# Fitting a minibinder to an ABC transporter ATPase

The surface this minibinder covers spans helices, strands and loops, where aromatic and aliphatic side chains lie among lysines and arginines. It belongs to the ATPase component of an ABC-type transport system involved in resistance to organic solvents.

Target sequence: MSFVSPSTATEPTTQLPHAGNLPAGDQVRRDGNGQLRHSMEVRNVVKSFGSFRVMNGMSIDFVDDAITTVLGPSGTGKSVLLKHLVGLLEPDDGEIVVFGKNIWQISEKERYDLRKKFGVLFQDGALFGSMNIYDNTAFPLRKHTDLDESDIEEIVVSRLQEVGLEKAMAKLPSEVSGGMRKRAGFARALVLDPEVVLFDEPDSGLDPVRTSLLNDLILKMHNEHKGTYLLVTHDIRTARKVSDYVGLIWQGQVVHYGEAEEAFASEDPFVRQFLSGDSAGPLGMD

The starting binder, with 63 residues in three helices: MTLFEKALKDLEKALKKAKELGEKDPSVDIEDIINSIVSKMVFVFLPDPEEKKKVEEKVKKYE

All structures and binding effects described here are computed by a model, not measured. Each round edits the parent, meaning the best design so far.

## Round 1: S39E and F45L

Problem: On binder helix 2, S39 grazes target K83, while F45 rests against target F128, F139 and K143. What do S39E and F45L do together?

Solution: The pair is predicted to strengthen binding and is carried forward. E39 forms a salt bridge with K83. L45 keeps F139 and K143 but releases F128, which binder M41 now meets. The charge pairing plausibly helps, although this round cannot separate the edits.

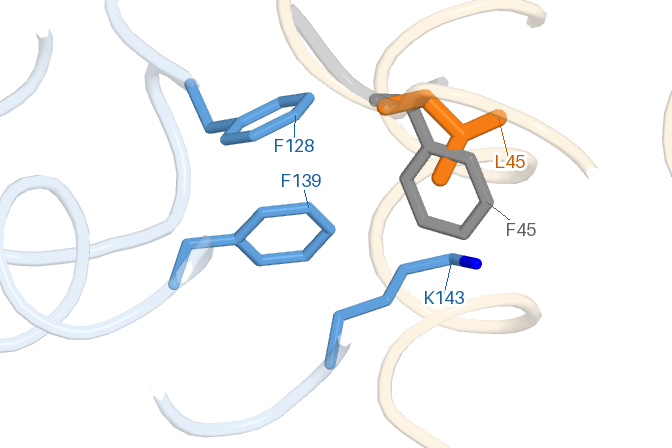
F45L beside target F128, F139 and K143, with the old side chain gray, the new one orange and target residues blue. The close-ups each come from a single predicted structure, whose polar contacts are dashed; the discussion ignores those that don't recur across predictions.

## Round 2: L46P

Problem: Binder loop residue L46 hydrogen-bonds through its backbone to target Y112 and leans on target R115, K116 and H144. How does L46P fare?

Solution: Predicted affinity falls, so leucine stays. Proline touches Y112 and R115 but loses the other contacts, including the hydrogen bond. The loop may need a polar anchor here, and proline has no backbone NH to offer.

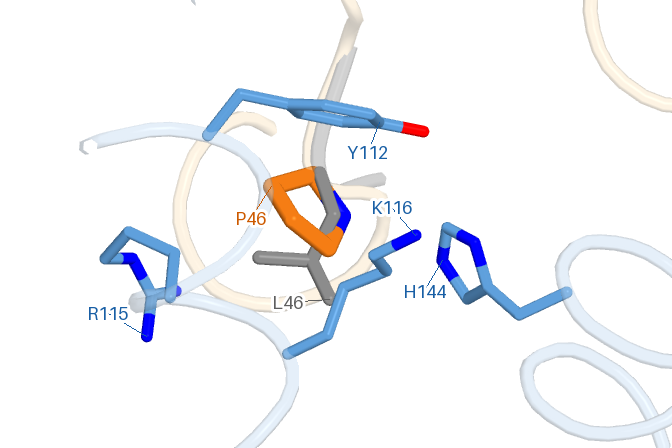
L46P with target Y112, R115, K116 and H144.

## Round 3: K53E

Problem: K53, on binder helix 3, makes no lasting contact with the target. Does reversing its charge with K53E matter?

Solution: The ranking is essentially unchanged, and the parent stands. Glutamate finds no steady partner either, which probably explains the indifference.

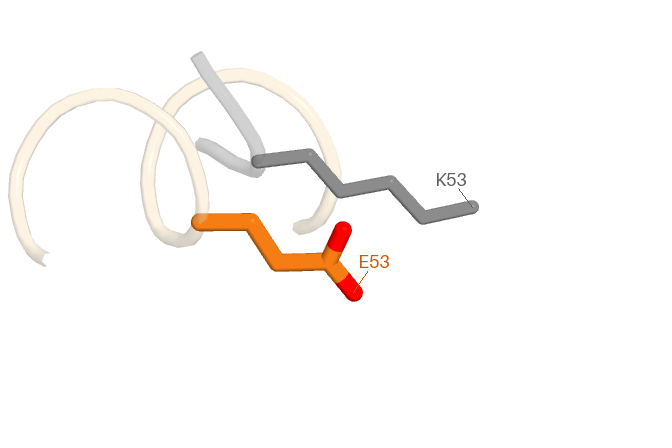
K53E, with no target residue near enough to draw.

## Round 4: F43T and L46Q

Problem: F43, on binder helix 2, nestles among target V86, L88, V120 and F122, while loop residue L46 meets target Y112, R115, K116 and H144. What follows from F43T with L46Q?

Solution: Predicted affinity holds roughly level, and neither edit is kept. The smaller T43 reaches only V120 and F122, and binder V44 also picks up F122. Q46 touches R115 and H144 and hydrogen-bonds to the R115 backbone. Both edits may be tolerated, or one may offset the other.

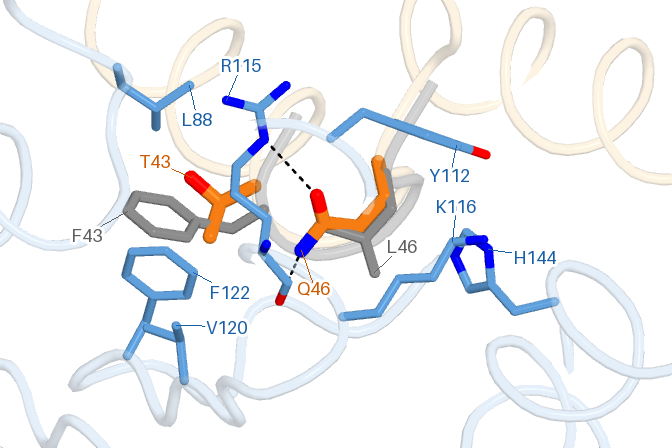
L46Q and F43T with target L88, Y112, R115, K116, V120, F122 and H144.

## Round 5: E39V

Problem: E39, on binder helix 2, has a salt bridge with target K83. What happens when E39V puts a hydrophobic side chain there?

Solution: The variant ranks lower and is dropped. Valine touches target K83 and F122, but the salt bridge disappears, as does the hydrogen bond from binder D10 to the target G129 backbone. Nonpolar contact seems a poor substitute for the charge pair.

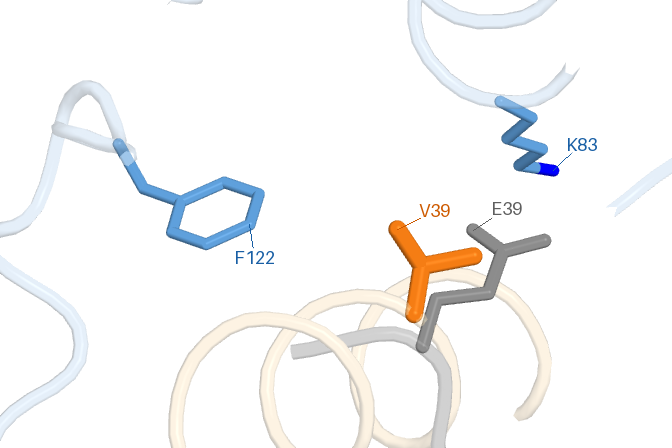
E39V with target K83 and F122.

## Round 6: M41F

Problem: M41, on binder helix 2, lies against target F128. How does M41F change the prediction?

Solution: Predicted affinity rises, and F41 joins the parent. Its partner is still F128, so the contacts alone do not explain the gain. An aromatic ring may fit against that target ring better than flexible methionine does.

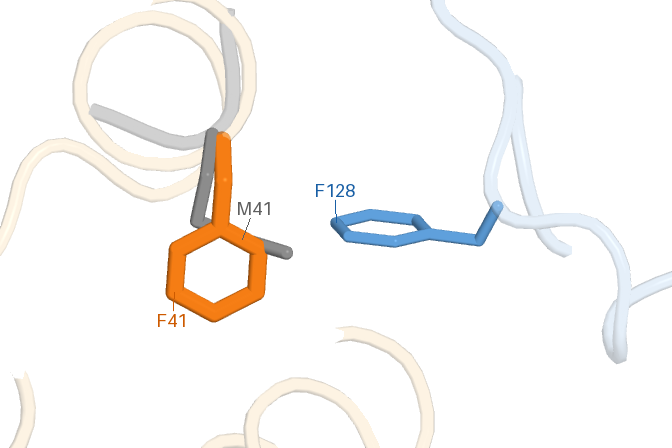
M41F with target F128.

## Round 7: E39M

Problem: Binder E39 still pairs with target K83. What is the effect of E39M, which offers similar reach without charge?

Solution: This edit is predicted to weaken binding, so glutamate remains. Methionine lies along K83 without a salt bridge, while the binder L46 backbone gains a hydrogen bond to target K143. As with valine, the missing negative charge is the likely cost.

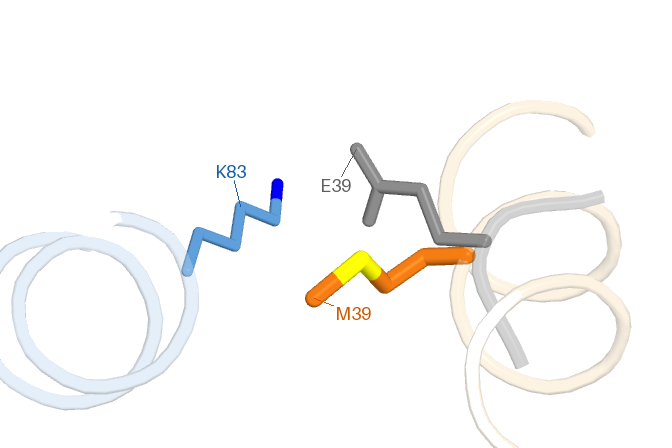
E39M with target K83.

## Round 8: F41L and K52R

Problem: Binder F41 contacts target F128, and K52, on binder helix 3, forms a salt bridge with target E108. Where do F41L and K52R leave the design?

Solution: It underperforms the parent in silico, and both edits are discarded. L41 still meets F128, while R52 loses the salt bridge and sits near the positive target R115. Charge repulsion, the lost bridge or the lost ring could each contribute.

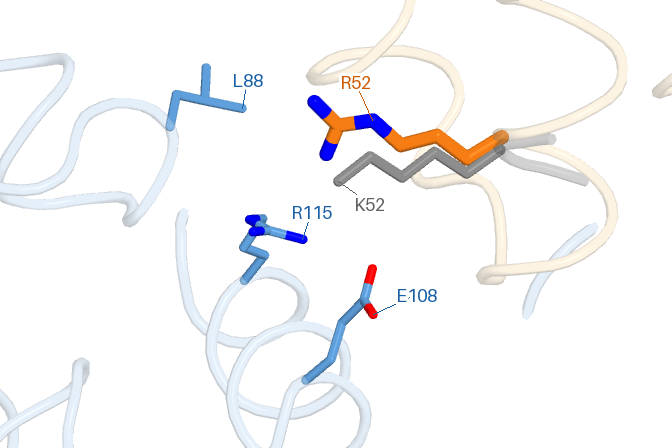
K52R with target L88, E108 and R115.

## Round 9: V42F and D48N

Problem: V42, on binder helix 2, touches target L88, and binder loop residue D48 rests on target Y112. What comes of V42F with D48N?

Solution: The design ranks about level with the parent, which is retained. F42 only brushes L88, and N48 stays against Y112. Unless the effects cancel, neither extra bulk at 42 nor the charge at 48 appears to matter much.

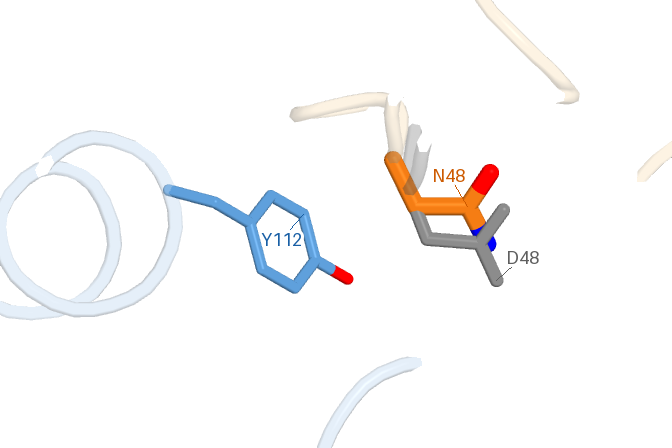
D48N with target Y112.

## Round 10: L46N

Problem: Binder L46 holds target Y112 by a backbone hydrogen bond and contacts target R115, K116 and H144. How does the loop respond to L46N?

Solution: The variant outperforms the parent in silico and replaces it. N46 hydrogen-bonds to the Y112 backbone and to R115, sitting against both residues and H144. A short amide, able to donate and accept hydrogen bonds, probably suits this polar patch better than leucine.

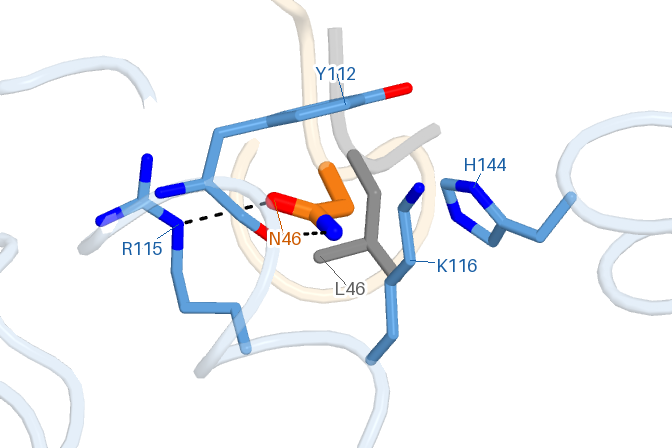
L46N with target Y112, R115, K116 and H144.

## Round 11: E39D

Problem: Binder E39 reaches target K83 with its carboxylate. Does shortening the side chain with E39D make a difference?

Solution: Predicted affinity is about the same, and the parent keeps E39. Aspartate preserves the contact and salt bridge with K83. Taken with valine and methionine, this suggests that charge matters more here than length.

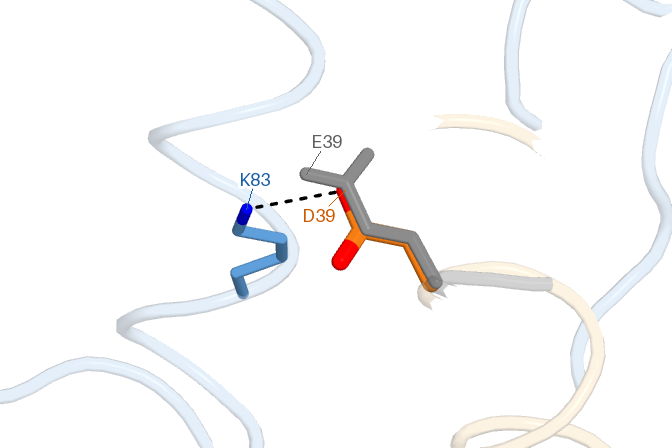
E39D with target K83.

## Round 12: F41L

Problem: The ring of binder F41 sits against target F128. What does F41L do by itself?

Solution: Predicted affinity is lower, so phenylalanine stays. Leucine still touches F128, but binder V42, F43 and L45 lose touch with target L88, K83 and K143, respectively. Binder K6 gains contact with target M131, and binder K52 a salt bridge with target E108. The ring may help seat helix 2, and its removal could account for some of round 8's decline.

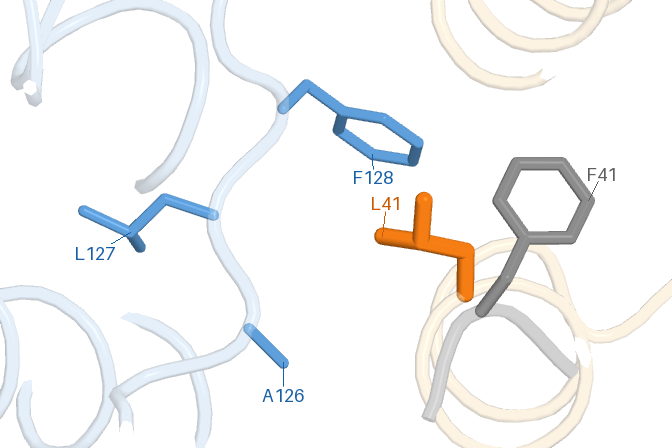
F41L with target A126, L127 and F128.

## Round 13: N46W

Problem: Binder N46 hydrogen-bonds to target R115 and the Y112 backbone, and touches target H144. How does the much larger side chain of N46W compare?

Solution: Tryptophan ranks lower and is not adopted. It contacts target R115, F118 and H144, but the hydrogen bonds are gone. Leucine, glutamine and asparagine each allow a hydrogen bond to Y112 or R115, whereas proline and tryptophan make none, suggesting that this anchor matters more than bulk.

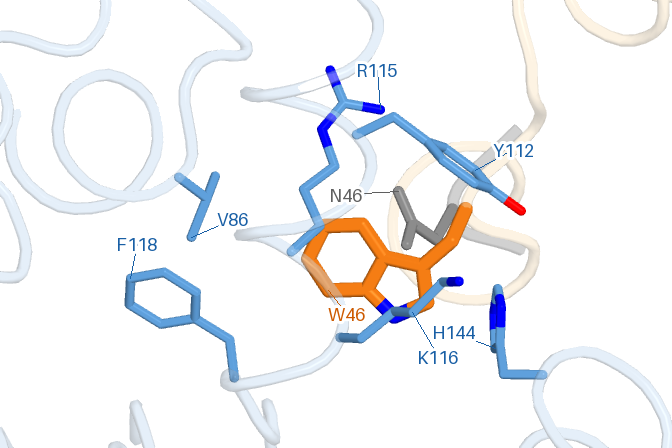
N46W with target V86, Y112, R115, K116, F118 and H144.

## Round 14: P47V and E51Q

Problem: Binder loop residue P47 skims target Y112, R115 and K143, while E51, on binder helix 3, forms a salt bridge with K143. What results from P47V with E51Q?

Solution: Predicted affinity falls sharply, and the parent is kept. V47 lightly brushes Y112 and R115, and Q51 replaces the salt bridge with a hydrogen bond. Binder V42 and L45 lose target L88 and K143, respectively, and binder F43 trades target K83 for R115 and F118. Losing proline's rigidity, the charge pair or both may unsettle the interface, but neither edit is tested alone.

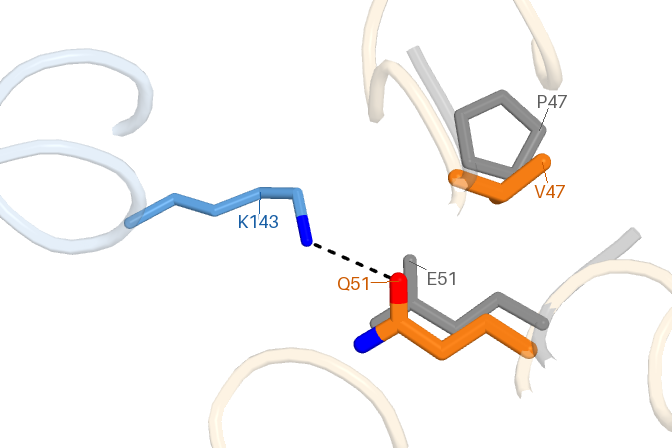
P47V and E51Q with target K143.

## What this target wants from a binder

The best design comes from round 10 and carries S39E, M41F, F45L and L46N. It ranks far higher than the start, and its interface is predicted with confidence.

Final sequence: MTLFEKALKDLEKALKKAKELGEKDPSVDIEDIINSIVEKFVFVLNPDPEEKKKVEEKVKKYE

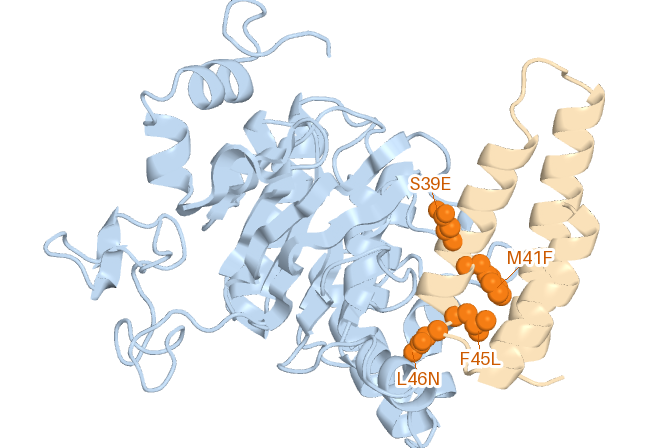
The final complex, with the target pale blue, the binder pale orange and side chains that differ from the start as orange spheres.

The predictions favor an acidic residue at binder position 39 facing target K83, an aromatic ring at 41 against target F128, and a short hydrogen-bonding amide at 46 beside target Y112 and R115.

Around these, binder L3, A7, V44 and L45 give nonpolar cover to target F128 and F139. Binder F43 occupies the hydrophobic patch around target V120 and F122, although threonine is tolerated there alongside L46Q. Binder D10 hydrogen-bonds to target G129 and S130, and binder K40 pairs with target D124, but no edit tests their importance.

The predictions argue against uncharged hydrophobic residues at binder position 39, leucine at 41, and proline or tryptophan at 46. Paired edits also suggest, less directly, keeping binder P47 and the salt bridge from E51 to target K143, and keeping positive charge away from target R115.